# Mutating a minibinder against an anaerobic benzoate catabolism regulator

The target is the anaerobic benzoate catabolism transcriptional regulator of Amycolatopsis sp. YIM 10.

Target sequence: MLPMTQEEGALDSLVRKRIRALRVAQGWSLEELAGRAHLSQSSLSRIENGQRRLALDQLVTLARALDTTLDQLVENAADDVVISPMNHGTHGLSWPMKGDPAMSVMRRRLTEPPPDNPAKMRAHPGREWMVVLSGTAVLMLGHRRFRVETNQAAEFPTMMPHAIGAEGGPCDVMFIFDRDARRGHRENGDADS

Starting binder sequence: SDDDELEEKIDELVEELAKEYGPDGVTVSDVLDYVVPKILGDPDGDISLAIFVRNQVKKILSQ

A model of the two together, with the target as the first chain:
Amino acid sequence: MLPMTQEEGALDSLVRKRIRALRVAQGWSLEELAGRAHLSQSSLSRIENGQRRLALDQLVTLARALDTTLDQLVENAADDVVISPMNHGTHGLSWPMKGDPAMSVMRRRLTEPPPDNPAKMRAHPGREWMVVLSGTAVLMLGHRRFRVETNQAAEFPTMMPHAIGAEGGPCDVMFIFDRDARRGHRENGDADS
Amino acid sequence: SDDDELEEKIDELVEELAKEYGPDGVTVSDVLDYVVPKILGDPDGDISLAIFVRNQVKKILSQ
């Protein structure tokens, strides 16, 4: 087994402190968390204090018991404050929202007008919020058409058939929507602006 | 080496998930939730492995 780097050792210690902090925040004793994680009290105490190895399956079980995620437990806050976008090519850029993992932030450049036929539009559970960063967008909600100009925003339920496109040239739009809306966009398979 | 094999497996699993959701539909947390269960059979897995996997996932998703 290769030795842990200095940075990995510091993050290992931080993960263990996070487990203890989350347990205390829940108001739980060692006995209560140990029971949920199928550990003895002494084992959990040693895990929290760095006196015992924390196996990956135990880490996963602890994350679930504490109602958190593996990503949040092993997050390196110094490296994760500045968020680089995920590049989706022509689909644009996205950023995770760590404070609300159910939400997504996406920026797109739109160049084409939206379809005007509701049968060509998307509908899925959730809500969407958007703001126009430059240019002019057109939002279609069913048969209704809304111009959304630079610095204006729109918020709408995505169960309504909807499409967004550009008018009079390219526009840049920032979207914020929930995780179900993101999956709904992919599952429908249709190109949607 | 063993790290190269693990990176390749992670790449494969990320591609599988991206194929299902599309590249704009996955987050680091989504990928971790998918990948980590697929590697739990490694008896040597611990916090260090979780850190390594997360770093690799971040690298793959950032291009």

Nothing here rests on a binding measurement; every structure and outcome is predicted.

## The binder's amino terminus and helix 3

The first step mutates D to R at position 3, in the binder's helix 1, and the result is superior by the score. The aspartate only grazes target L2, whereas the arginine forms a salt bridge with target E8, and binder I51 now packs against that glutamate too. A positive charge seems to suit this acidic stretch, and R3 is carried forward.

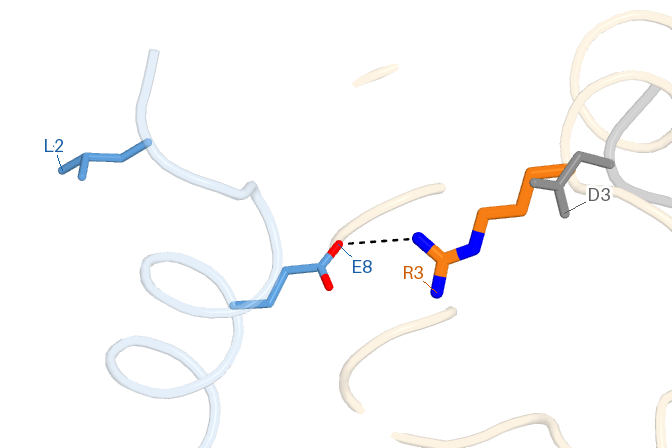
D to R at position 3 near target L2 and E8, with the old side chain gray, the new one orange and target residues blue. Each close-up shows one of several predicted models, with close polar atoms joined by dashes; the description keeps to bonds found in a majority of the models.

Next come I to V at position 47 and F to M at position 52, both in helix 3. The pair is inferior to the best design so far and is dropped. Binder I47 lies against target D12, V15, R16 and L54, with a backbone hydrogen bond to L54, while F52 skims target E8. The variant has no reliable docking, so neither mutation can be singled out.

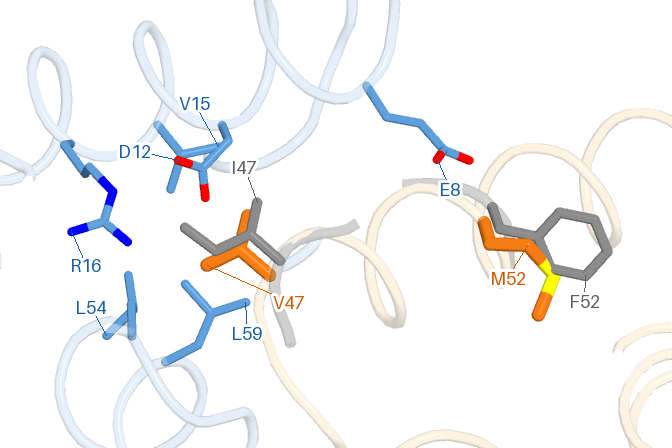
I to V at position 47 and F to M at position 52, with target E8, D12, V15, R16 and L54.

Step 3 combines D to S at position 11 with N to K at position 55, and the score is essentially unchanged. Position 11, in helix 1, has no lasting target contact either way. On helix 3, the lysine gains a salt bridge to target E7 that the asparagine lacks, but an exposed ion pair may gain little over hydration. Neither mutation stays.

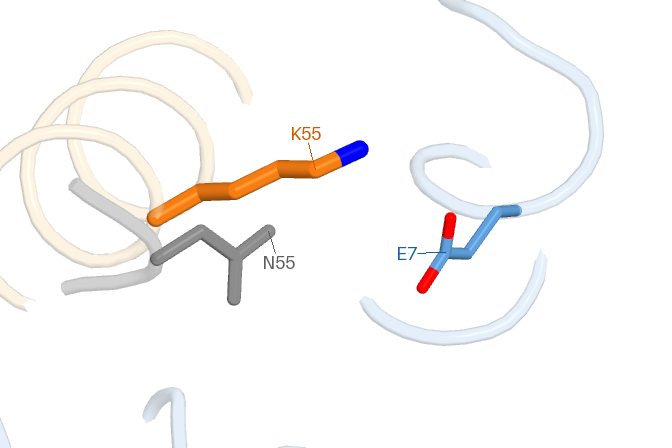
N to K at position 55, beside target E7.

## Helix 3 and the loop before helix 2

With T to I at position 27 and L to R at position 49, the design is far inferior by the score. Binder T27, in the loop, brushes target P96 and R179, and L49, on helix 3, lightly meets target L56. No dependable pose emerges. A charge beside that leucine could be costly, though the loop mutation may contribute, and both are discarded.

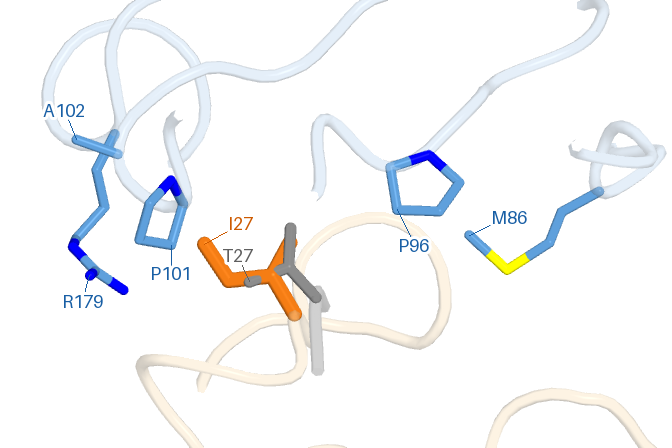
T to I at position 27, with target M86, P96 and R179.

Step 5, R to Y at position 54 with S to Y at position 62, is greatly inferior and is not kept. Binder R54 packs against target D71, V74 and E75 and forms salt bridges with D71 and D80, despite the like charge of target K98 nearby. Binder S62 has no regular contact. The variant cannot be placed reliably, plausibly because tyrosine cannot replace those ion pairs, although the mutations are not tested separately.

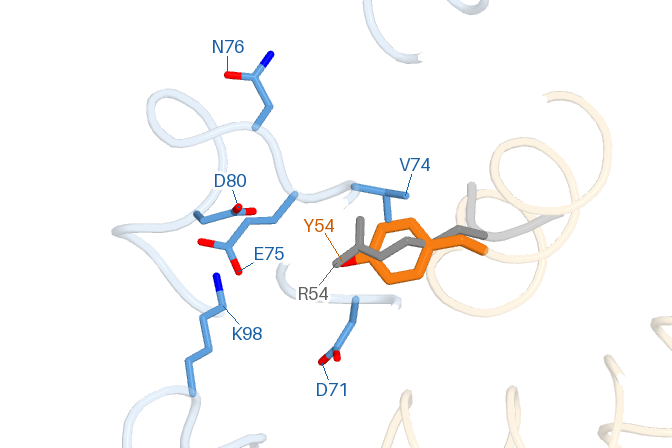
R to Y at position 54, among target D71, V74, E75, D80 and K98.

Pairing I to V at position 47 with S to R at position 48 gives a far superior design. The valine keeps the packing on target D12, V15 and L54 and the backbone bond to L54, while exchanging target R16 for L59. Where the serine hardly reaches target E8, the arginine packs on target M4 and D12 and forms a salt bridge with D12. Charge complementarity is a likely contributor, but the credit belongs to the pair, and both go forward.

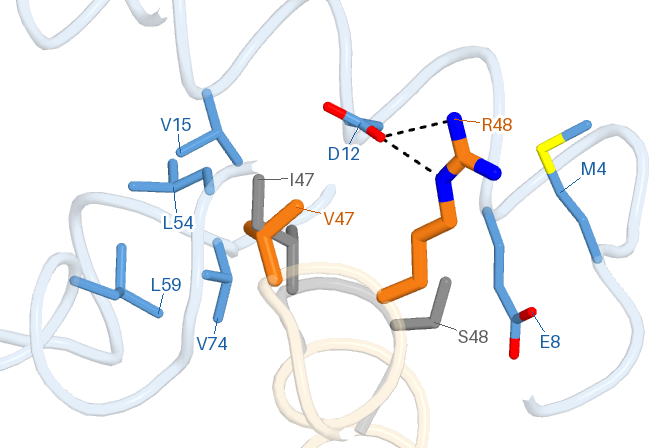
I to V at position 47 and S to R at position 48, with target M4, D12, V15, L54 and L59.

Step 7 brings together F to M at position 52 and N to K at position 55. By the score it is much inferior, and both are set aside. Either residue at 52 only skims target E8, and the lysine turns a faint contact with target E7 into a salt bridge. Binder D24 gains packing on target R186, but binder R3, Y21 and I51 lose theirs on target L2, R183 and E8, respectively. The extra ion pair evidently does not compensate.

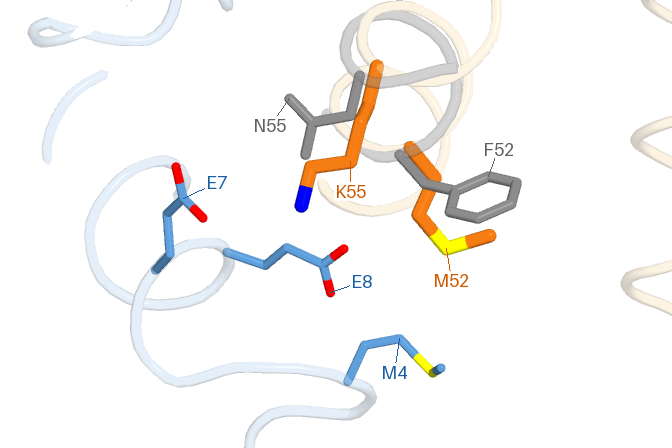
F to M at position 52 and N to K at position 55, near target M4, E7 and E8.

## The loop before helix 3 and the flanking helices

Changing G to V at position 45 and D to I at position 46 proves far inferior, and neither is retained. The backbone of binder G45 hydrogen bonds to target R53 and to the backbone of target L56, while binder D46 packs on R53. The variant has no trustworthy pose. Two branched side chains may crowd this close approach or disfavor the loop's shape.

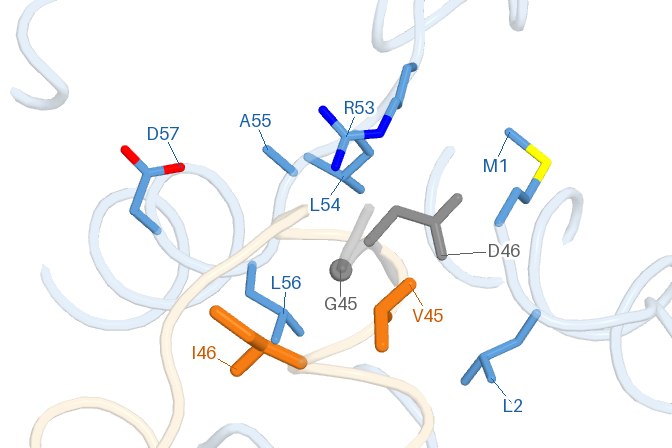
G to V at position 45 and D to I at position 46, laid onto the earlier design's pose near target R53, L54, A55 and L56.

In step 9, L to I at position 6 accompanies F to M at position 52, for a greatly inferior result that is dropped. Position 6, in helix 1, stays clear of the target, and the methionine loses the phenylalanine's faint contact with target E8. Binder R3 and Y21 stop packing on target L2 and R183, and binder P23 loses its backbone bond to target H88.

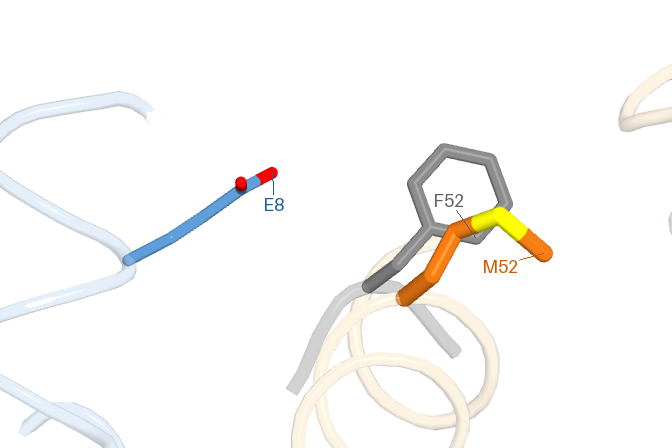
F to M at position 52, beside target E8.

Taken alone, F to M at position 52 is inferior by the score, so phenylalanine stays. The methionine grazes target L2 as well as E8, while hydrogen bonds from binder R3 to the target P3 backbone and from the binder P23 backbone to target H88 disappear. Every variant with this methionine has fared worse. The sparse local contacts do not explain why; perhaps the rigid ring helps organize this edge of the interface.

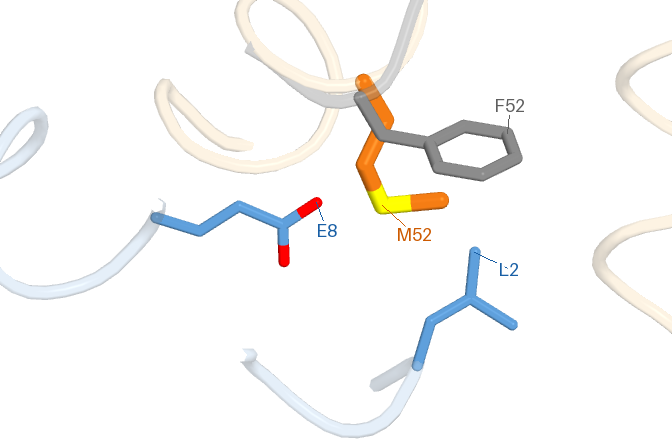
F to M at position 52, with target L2 and E8.

Step 11 makes Y to Q at position 21 and I to N at position 51, and the design comes out far inferior. Binder Y21, ending helix 1, rests on target R183, and I51, on helix 3, packs against target E8, L11 and V74. No convincing pose remains. A polar amide probably suits that largely hydrophobic site poorly, though losing the tyrosine may also matter. Both are rejected.

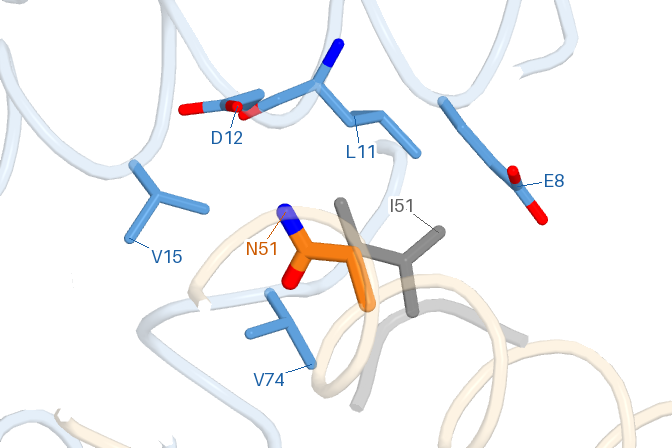
I to N at position 51, laid onto the earlier design's pose near target E8, L11 and V74.

## Helix 2 and the binder's periphery

Two mutations in helix 2, I to L at position 39 and L to I at position 40, are together superior by the score. Position 39 goes from packing on target L56 to merely brushing it, while position 40 keeps target L56 and D57. The contacts do not account for the gain, which may reflect a subtly better hydrophobic fit. Both join the best design so far.

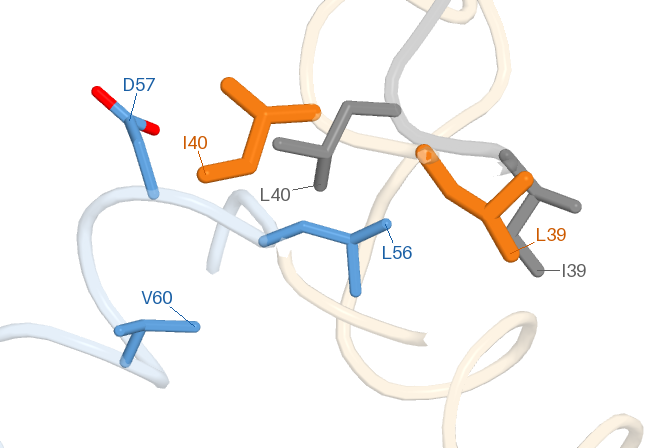
I to L at position 39 and L to I at position 40, with target L56, D57 and V60.

Step 13 changes D to E at position 24 and G to N at position 25, leaving the score about level. The original loop residues graze target M86, and D24 also target H88. Now binder E24 packs on H88, N25 packs on target R183, and binder D30 gains a salt bridge with R183. These additions bring no net benefit and are not adopted.

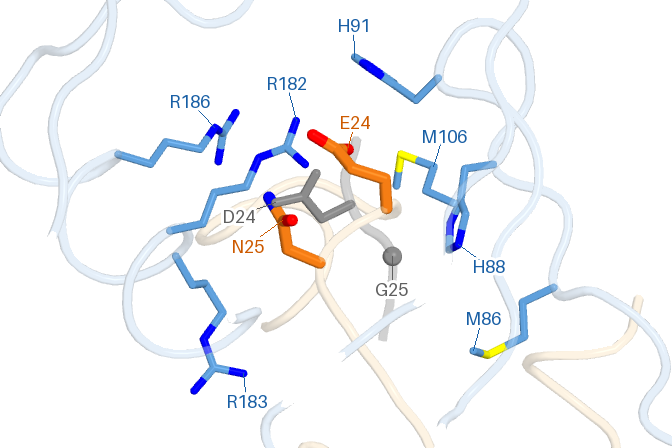
D to E at position 24 and G to N at position 25, near target M86, H88 and R183.

The score is likewise little changed by K to E at position 19 with Y to F at position 21, and neither is kept. Position 19 stays off the target, and phenylalanine packs on target R183 as tyrosine does, suggesting the hydroxyl is dispensable. Binder P23 gains packing on target H91 and D24 a salt bridge with target R182, without evident reward.

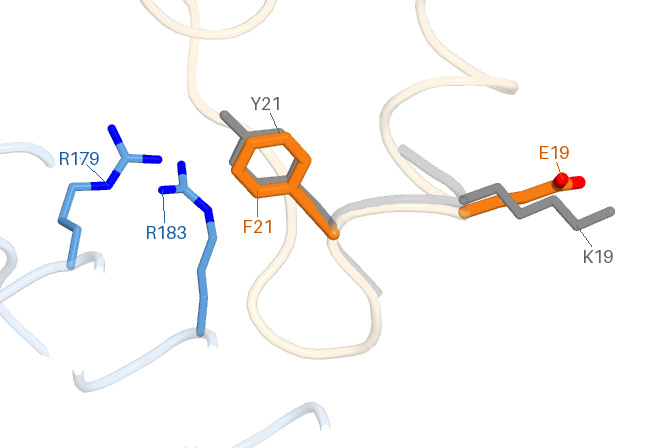
K to E at position 19 and Y to F at position 21, with target R179 and R183.

Step 15 joins L to I at position 6 with V to A at position 31; the result is superior, and both are carried forward. Neither position, in helices 1 and 2, touches the target consistently before or after. Binder T27 gains packing on target M86, while binder V47 and R48 lose theirs on target L59 and M4. The contacts offer no clear explanation, though the binder's own helices may settle differently.

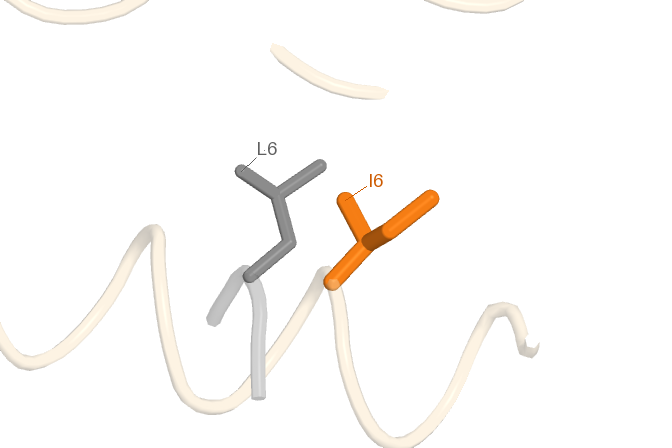
L to I at position 6, with no target residue close enough to draw.

On its own, G to N at position 25 is neither superior nor inferior to any clear degree. Neither residue holds a target contact here, and binder T27 loses its packing on target M86. The loop appears to tolerate asparagine, but the glycine remains.

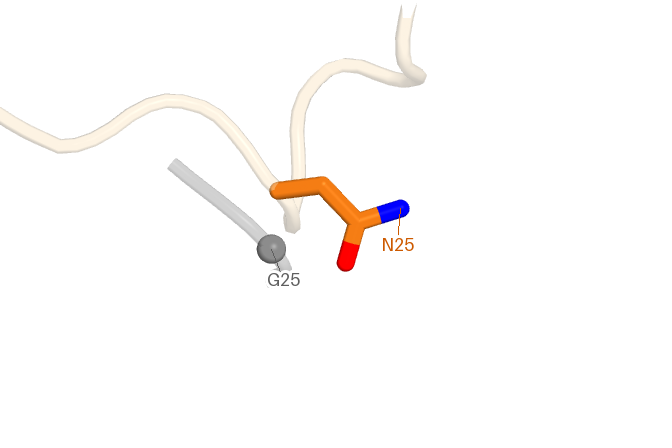
G to N at position 25, with no target residue within drawing range.

For D to E at position 24 with P to Y at position 43, the outcome is inferior by the score. The glutamate replaces faint contacts with target M86 and N87 by a salt bridge to target R186. The tyrosine loses the proline's backbone bond to target R53, although binder D44 gains a backbone bond and a salt bridge there, and R48 regains target M4. Since E24 was tolerated earlier, losing the proline's rigidity is the likelier cause, but that is unproven. Both are dropped.

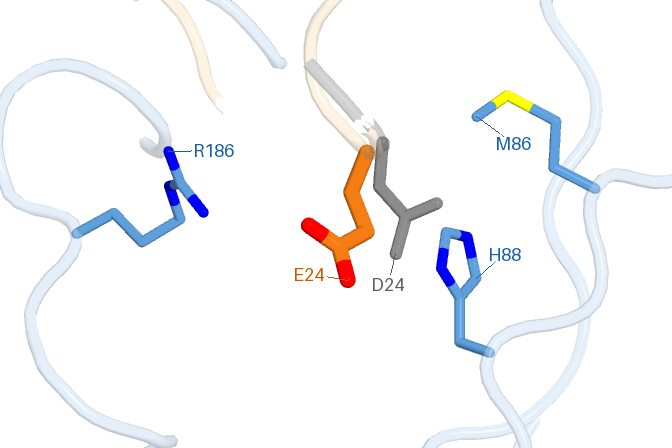
D to E at position 24, with the old binder laid onto the new pose near target M86, H88 and R186.

Step 18, D to L at position 2 with Q to H at position 56, is inferior and is not kept. The leucine brushes target M1 and L2, which the aspartate does not reach, and binder position 56 stays out of contact. Binder R3 gains a bond to the target P3 backbone, V47 and R48 pack on target L59 and M4, and T27 loses target M86. These shifts do not explain the decline.

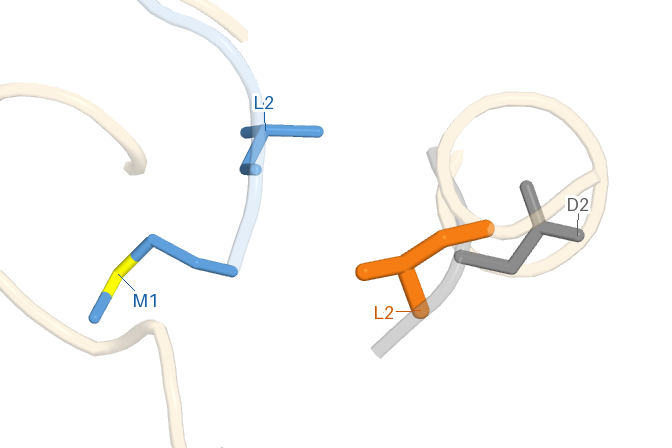
D to L at position 2, with the old binder laid onto the new pose beside target M1 and L2.

## What the target wants

The best design overall comes from step 15 and carries binder R3, I6, A31, L39, I40, V47 and R48. It is far superior to the start by the score, with a confidently predicted interface.

Final binder sequence: SDRDEIEEKIDELVEELAKEYGPDGVTVSDALDYVVPKLIGDPDGDVRLAIFVRNQVKKILSQ

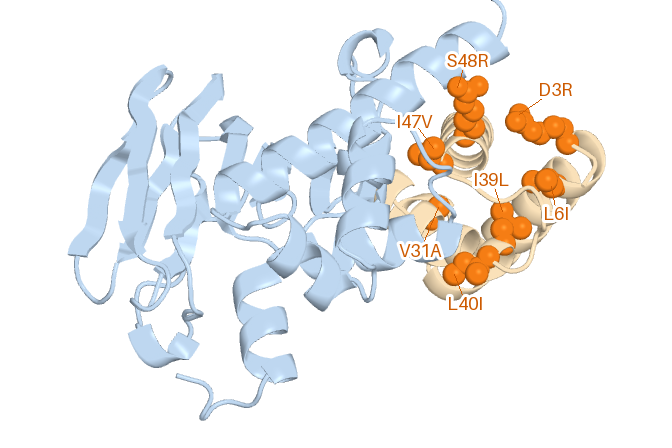
The final complex, target pale blue and binder pale orange, with side chains that differ from the start as orange spheres.

The predictions favor a hydrophobic center. Binder L32, V36, I40 and L49 cover target L56 and L70, while binder V47 and I51 meet target V15, L54 and L11. Position 52, which packs on target M4 in the final model, prefers phenylalanine to methionine.

Around that center, the models favor positive side chains facing the target's acids: binder R3 at E8, R48 at D12, R54 at D71 and D80, and K58 at D80. In the loop, they favor keeping binder P43 and G45 for backbone bonds to target R53 and L56, and binder D46 for a salt bridge with R53.

The predictions discourage methionine at binder position 52 and, on the evidence of paired mutations only, polar or charged residues at 49 and 51, branched residues at 45 and 46, and tyrosine at 43 or 54. Extra peripheral contacts from positions 24, 25 and 55 bring no predicted gain in any combination tried.